# Mutating an antibody Fv against a DUF190 domain-containing protein

The target was a DUF190 domain-containing protein from the Terrabacteria group.

Target sequence: MSDGLRLTAFVSDSDLWHHKPVYHEIVRRAQKAGLAGASAFRGIEGYGATGRIHTTRILSLADELPTIVIIVDTRAKIEAFLPQLDELIPGGLATLEPVEILHFSAARQRRAM

Starting Fv, numbered sequentially along each chain: VH: QVQLVQSGAEVKKPGSSVKVSCKASGGTFGDYYMHWVRQAPGQGLEWIGRIDTDDGETNYNQKFKGRATITADKSTSTAYMELSSLRSEDTAVYYCAREKSTSPGHLRYWGQGTLVTVSS VL: QIQLTQSPSSLSASVGDRVTITCSASSSVIFVYWYQQKPGKAPKAWIYYTSNLQSGVPSRFSGSGSGTDYTLTISSLQPEDFATYYCQQIRNGIWTFGGGTKVEIK

All structures and binding effects described here were predicted by computation, and none was measured.

Candidate 1. Light-chain R91T and N92D replaced Arg91, which lay against target Asp86 in a salt bridge, and Asn92, whose backbone hydrogen-bonded to the same residue. The pair was expected to hurt binding greatly. No reliable pose emerged, plausibly because a positive charge was removed and a negative one added beside an acidic patch.

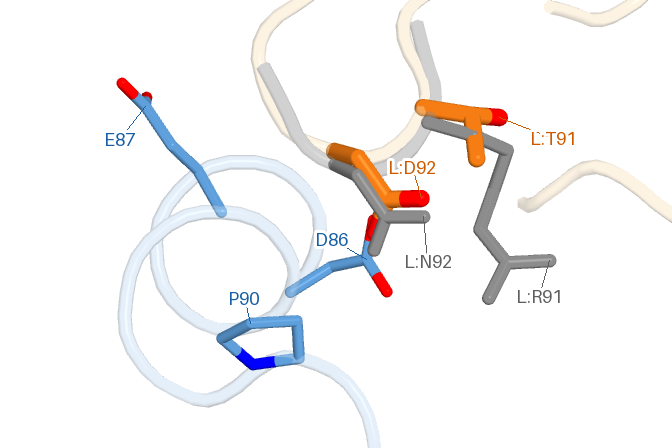
Light-chain R91T and N92D are shown near target Asp86, Glu87 and Pro90, with old side chains gray, new ones orange and target residues blue. Throughout, dashed lines are the polar contacts of just the one model drawn; the text follows the consensus of the predictions, so the two can differ.

Candidate 2. Heavy-chain Y33R changed a tyrosine hydrogen-bonded to target Gln84, while light-chain R91Q changed the salt-bridge partner of target Asp86. These mutations were expected to hurt. The binding geometry was uncertain, though loss of the Arg91 charge was again a possible cause.

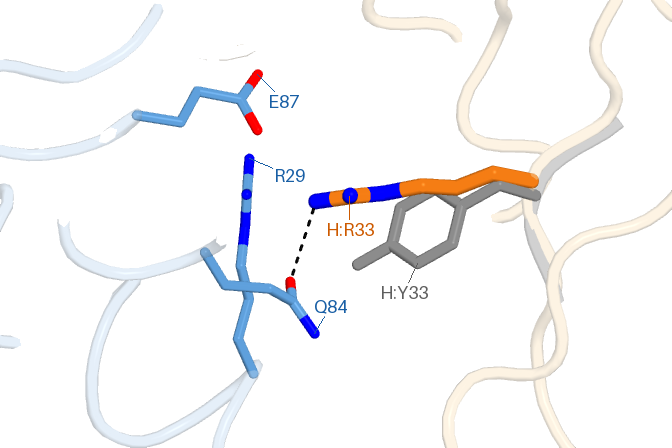
Heavy-chain Y33R is shown with target Arg29, Gln84 and Glu87.

Candidate 3. Heavy-chain P104L came with light-chain F31K and N92D. Pro104 had rested on target Gln84, Phe31 on target Glu79 and Pro83, and the Asn92 backbone had bonded to target Asp86. The combination was expected to hurt severely. The Fv could not be placed reliably; lost ring packing or repulsion from target Asp86 may have contributed.

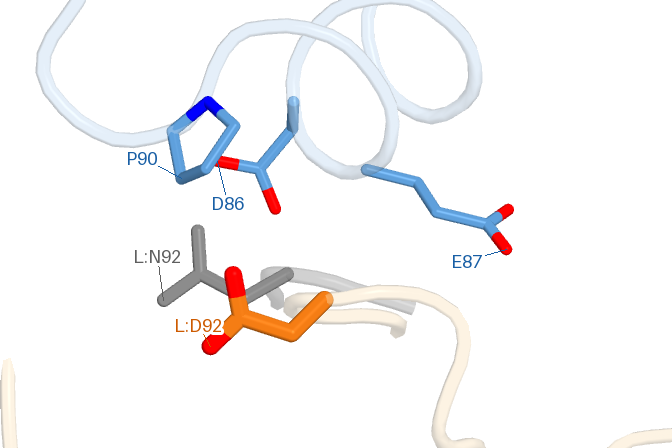
Light-chain N92D is shown with target Asp86, Glu87 and Pro90.

Candidate 4. Heavy-chain R50N and T58N replaced Arg50, which paired with target Glu87 despite sitting near target Arg29, and Thr58, which grazed target His18. Together they were expected to hurt greatly. No dependable pose resulted, suggesting that the salt bridge might outweigh repulsion between the arginines.

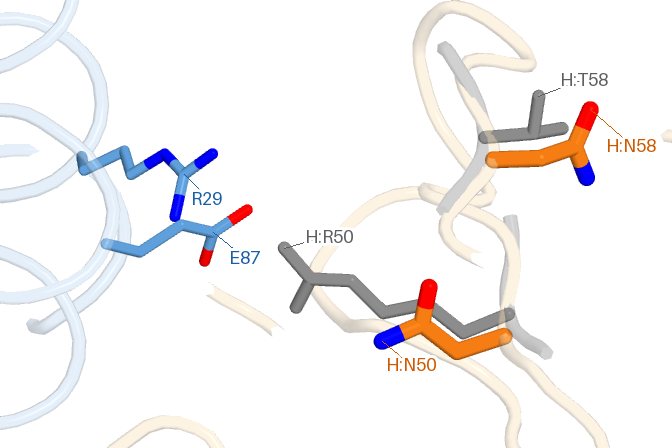
Heavy-chain R50N and T58N are shown with target Arg29 and Glu87.

Candidate 5. Heavy-chain G30D and S101D put acids near target Lys32, which Gly30 had engaged through a backbone hydrogen bond and Ser101 through packing. The change was expected to hurt. Asp30 made no lasting contact, and Asp101 only brushed target Lys32 and Ala33. Neither formed a salt bridge, so there was probably little to repay the cost of shedding water.

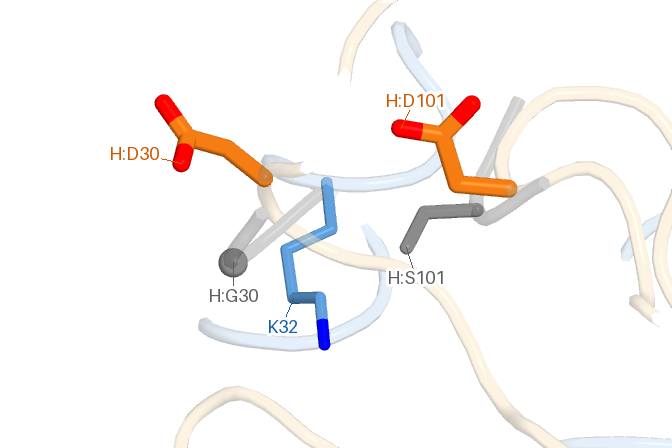
Heavy-chain G30D and S101D are shown with target Lys32.

Candidate 6. Heavy-chain D54G removed an acid that bridged target Arg28 and Lys32, and light-chain N92P altered the residue whose backbone bonded to target Asp86. This was expected to hurt badly. The pose was unresolved, but either mutation offered an explanation: glycine cannot form salt bridges, and proline restricts the backbone.

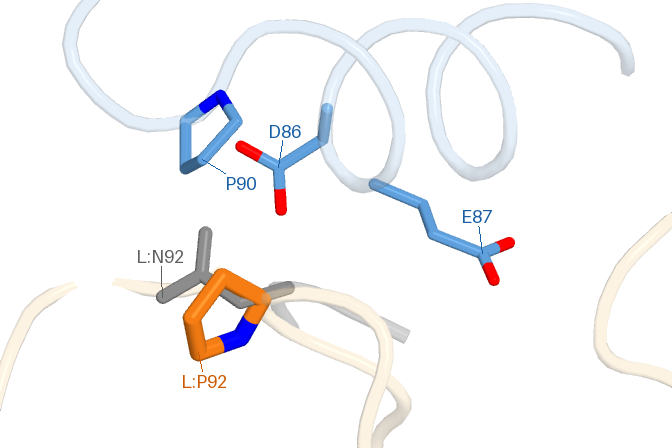
Light-chain N92P is shown with target Asp86, Glu87 and Pro90.

Candidate 7. Heavy-chain R50N and T58Y revisited the arginine paired with target Glu87 and the threonine at the edge of target His18. They were expected to hurt greatly. As in candidate 4, no trustworthy pose appeared. The shared R50N was the likelier cause, although it was never tested alone.

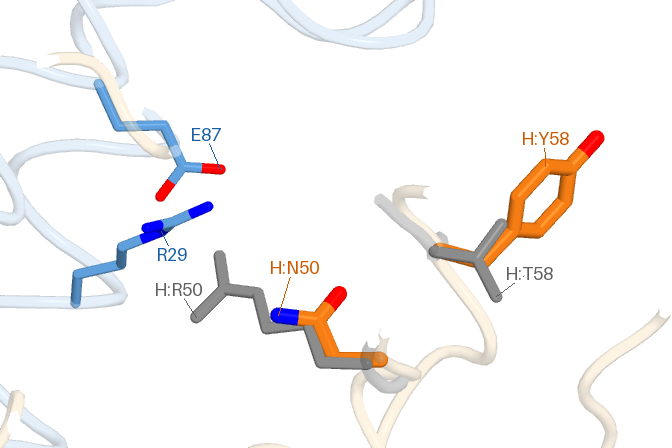
Heavy-chain R50N and T58Y are laid onto the baseline pose, with target Arg29 and Glu87.

Candidate 8. Heavy-chain T102Y enlarged a residue resting on target Ala33, and light-chain F31L shrank one covering target Glu79 and Pro83. The exchange was expected to hurt. Tyr102 spread over target Lys32, Ala33 and Gly34, and heavy-chain Tyr33 and Pro104 gained contacts with target Arg29 and Ala33, respectively. However, Leu31 kept only Pro83, and heavy-chain Ser101 lost its packing on Lys32. Those losses may have outweighed the gains.

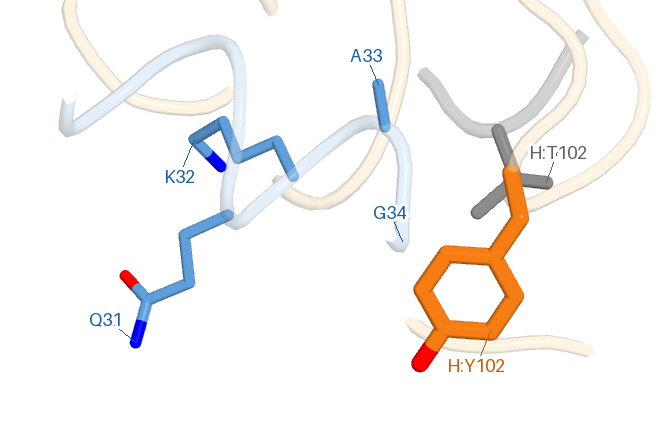
Heavy-chain T102Y is shown with target Gln31, Lys32, Ala33 and Gly34.

Candidate 9. Heavy-chain D55N neutralized an acid that paired with target Lys20 and Arg28 but lay near target Glu25. Light-chain N92R replaced the asparagine whose backbone bonded to target Asp86. The pair was expected to help and became the baseline. Arg92 kept that bond, lay against target Pro90 and hydrogen-bonded to its backbone. Asn55 only skimmed its former partners, while heavy-chain Glu57 took over the Lys20 salt bridge, neared Glu25 and lost its hydrogen bond to target His18. Arginine's longer reach or less crowding of acids could have explained the gain.

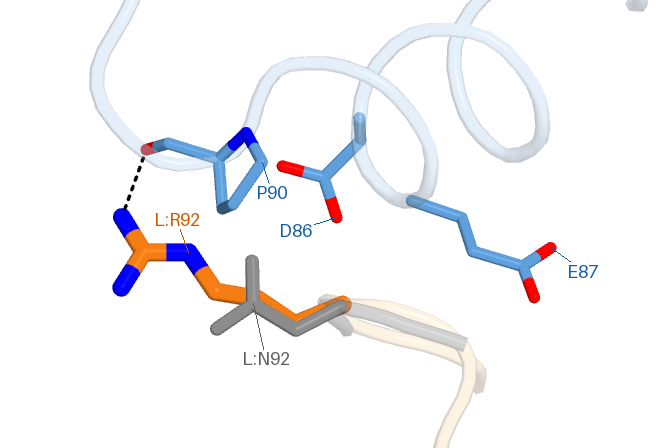
Light-chain N92R is shown with target Asp86, Glu87 and Pro90.

Candidate 10. Heavy-chain G30D and T102V accompanied light-chain F31R. The Gly30 backbone had bonded to target Lys32, Thr102 had grazed target Lys32 through Gly34, and Phe31 had covered target Glu79 and Pro83. The set was expected to hurt severely. Asp30 retained the backbone bond and Val102 brushed Ala33. Arg31 formed a salt bridge with Glu79 but left Pro83, suggesting that an ion pair was a poor substitute for ring-on-proline packing.

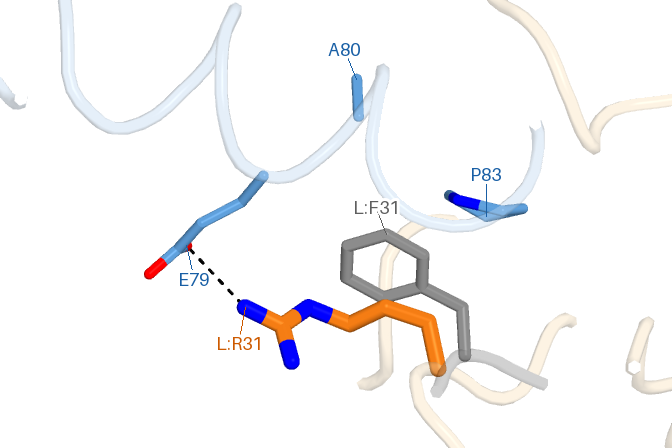
Light-chain F31R is shown with target Glu79, Ala80 and Pro83.

Candidate 11. Heavy-chain G30A and T102V came with light-chain Y33W. The old residues had, respectively, bonded through the backbone to target Lys32, grazed the region around target Ala33 and brushed target Pro83. Little change in binding was expected, and the baseline stayed. Ala30 merely skimmed Lys32, Val102 settled against Ala33, and Trp33 remained peripheral. Small gains and losses may have cancelled.

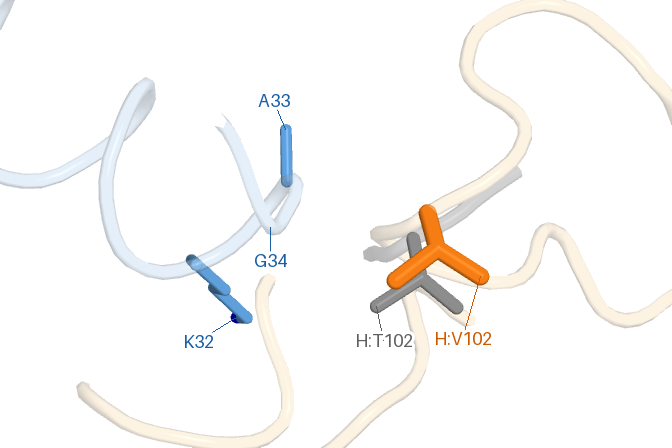
Heavy-chain T102V is shown with target Lys32, Ala33 and Gly34.

Candidate 12. Heavy-chain G30T and T53N changed the glycine bonded to target Lys32 and a threonine with no stable contact. They were expected to be roughly neutral and were not kept. Thr30 preserved the backbone bond and Asn53 stayed unengaged, consistent with little role for either new side chain.

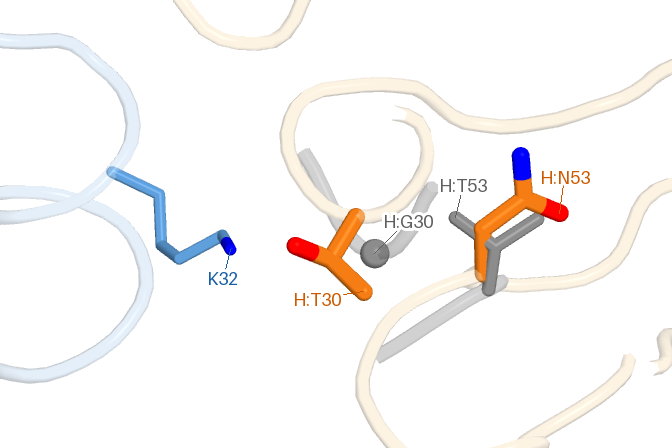
Heavy-chain G30T and T53N are shown with target Lys32.

Candidate 13. Heavy-chain Y33F, D52N and D54Y changed a tyrosine lightly touching target Arg29 and Gln84, and the acids paired with target Arg28. Asp54 had also held target Lys32. These mutations were expected to hurt greatly. No credible pose remained, probably because this basic patch lost its counter-charges.

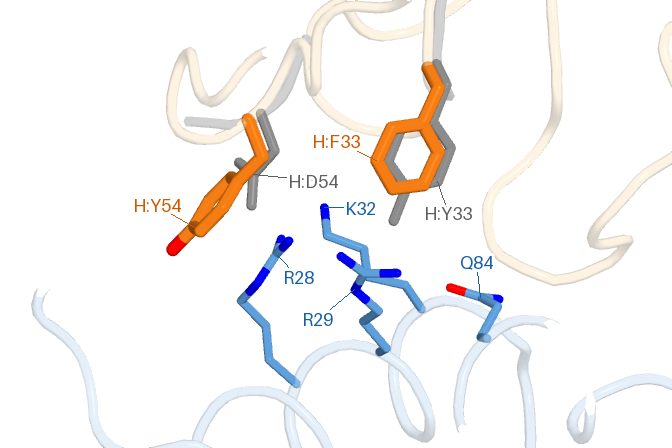
Heavy-chain D54Y and Y33F are laid onto the baseline pose, with target Arg28, Arg29, Lys32 and Gln84.

Candidate 14. Heavy-chain K100E reversed a charge with no persistent target contact, and heavy-chain S101F enlarged a residue lying against target Lys32. Expected to help, both entered the baseline. Phe101 packed against Lys32, while Glu100 stayed unengaged. Heavy-chain Asn59 gained packing on target Trp17, and heavy-chain Gly30 lost its backbone bond. The ring may have covered the lysine's hydrocarbon stem better, or the charge reversal may have suited the basic helix from a distance.

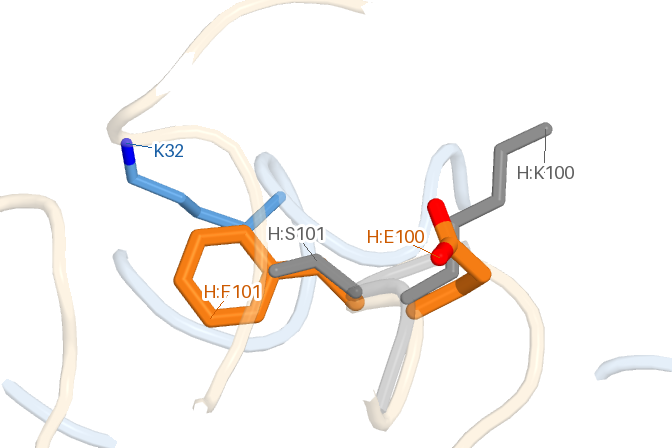
Heavy-chain S101F and K100E are shown with target Lys32.

Candidate 15. The mutations were heavy-chain G30T, E57V and H106L. Gly30 had grazed target Lys32, and His106 had no lasting contact. On the target, Glu57 had hydrogen-bonded to Trp17, leaned on His18 and paired with Lys20, close to Glu25. The set was expected to help and was carried forward. Val57 kept only the His18 packing, and neither Thr30 nor Leu106 engaged steadily. Light-chain Phe31 gained target Ala80, while heavy-chain Asn59 left Trp17. Relief of repulsion from Glu25 was one possible reason, but the contacts did not settle it.

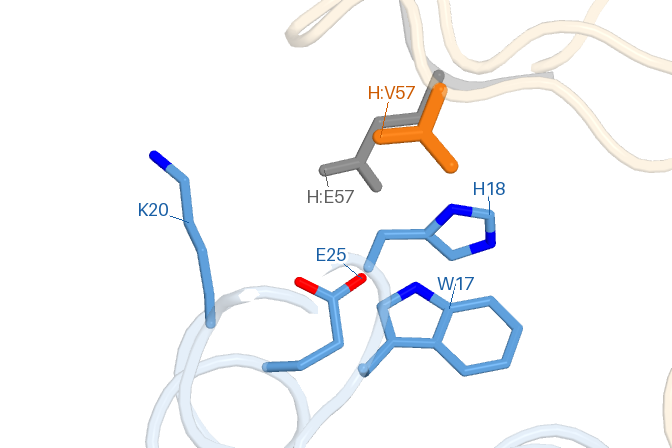
Heavy-chain E57V is shown with target Trp17, His18, Lys20 and Glu25.

Candidate 16. Heavy-chain D52N neutralized an acid paired with target Arg28 near target Glu25, and light-chain Y33F trimmed a residue brushing target Pro83. This pair was expected to hurt. Neither new residue held a contact. Heavy-chain Asn59 gained a hydrogen bond to target Glu87, but heavy-chain Asp31 lost its salt bridge to target Lys32, and heavy-chain Asp54 and Thr102 lost packing. Asp52 may therefore have helped position the surrounding loops.

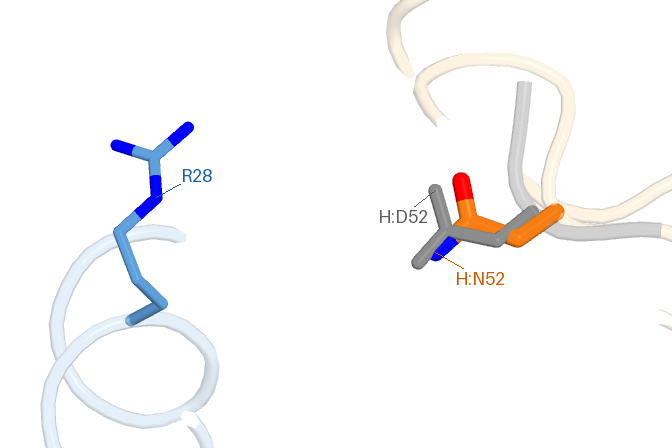
Heavy-chain D52N is shown with target Arg28.

Candidate 17. Heavy-chain R50Q and P104Y replaced the salt-bridge partner of target Glu87 and the proline on target Gln84. The expectation was that they would hurt. Gln50 made no stable contact, and light-chain Ile30 lost target Leu82. Tyr104 covered target Pro83 and Gln84 and hydrogen-bonded to Glu87, which apparently did not make up for the missing arginine.

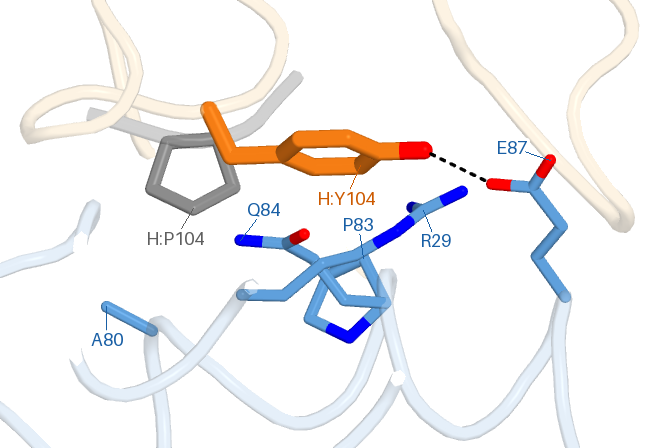
Heavy-chain P104Y is shown with target Arg29, Ala80, Pro83, Gln84 and Glu87.

Candidate 15 was the best overall. It carried heavy-chain G30T, D55N, E57V, K100E, S101F and H106L with light-chain N92R. Together these were expected to help greatly relative to the start, and the interface was modelled with confidence.

Final Fv: VH: QVQLVQSGAEVKKPGSSVKVSCKASGGTFTDYYMHWVRQAPGQGLEWIGRIDTDNGVTNYNQKFKGRATITADKSTSTAYMELSSLRSEDTAVYYCAREEFTSPGLLRYWGQGTLVTVSS VL: QIQLTQSPSSLSASVGDRVTITCSASSSVIFVYWYQQKPGKAPKAWIYYTSNLQSGVPSRFSGSGSGTDYTLTISSLQPEDFATYYCQQIRRGIWTFGGGTKVEIK

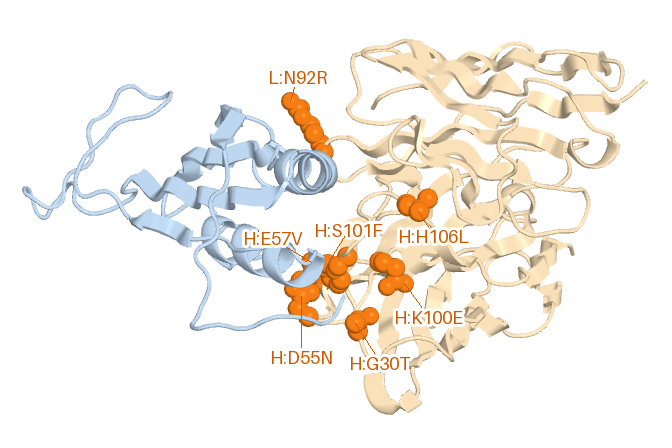
The final complex is shown with the target pale blue, the Fv pale orange and side chains differing from the start as orange spheres.

The predictions favored matching charges to the target's basic and acidic helices, although mutations always came in groups, so individual roles remained inferences. The basic helix called for acids at heavy-chain 31, 52 and 54, facing target Arg28 and Lys32. The acidic helix called for arginines at heavy-chain 50 and light-chain 91, facing target Glu87 and Asp86, with another at light-chain 92 reaching target Pro90.

Around these charges, the predictions favored nonpolar packing: light-chain Ile30 and Phe31 over target Pro83, heavy-chain Phe101 on target Lys32, heavy-chain Pro104 on target Gln84 and heavy-chain Val57 on target His18. Heavy-chain 55 and 57, near target Glu25, could be neutral. The predictions argued against sets that removed the central salt bridges, put aspartate at heavy-chain 30, put aspartate or proline at light-chain 92, or gave up the aromatic ring at light-chain 31.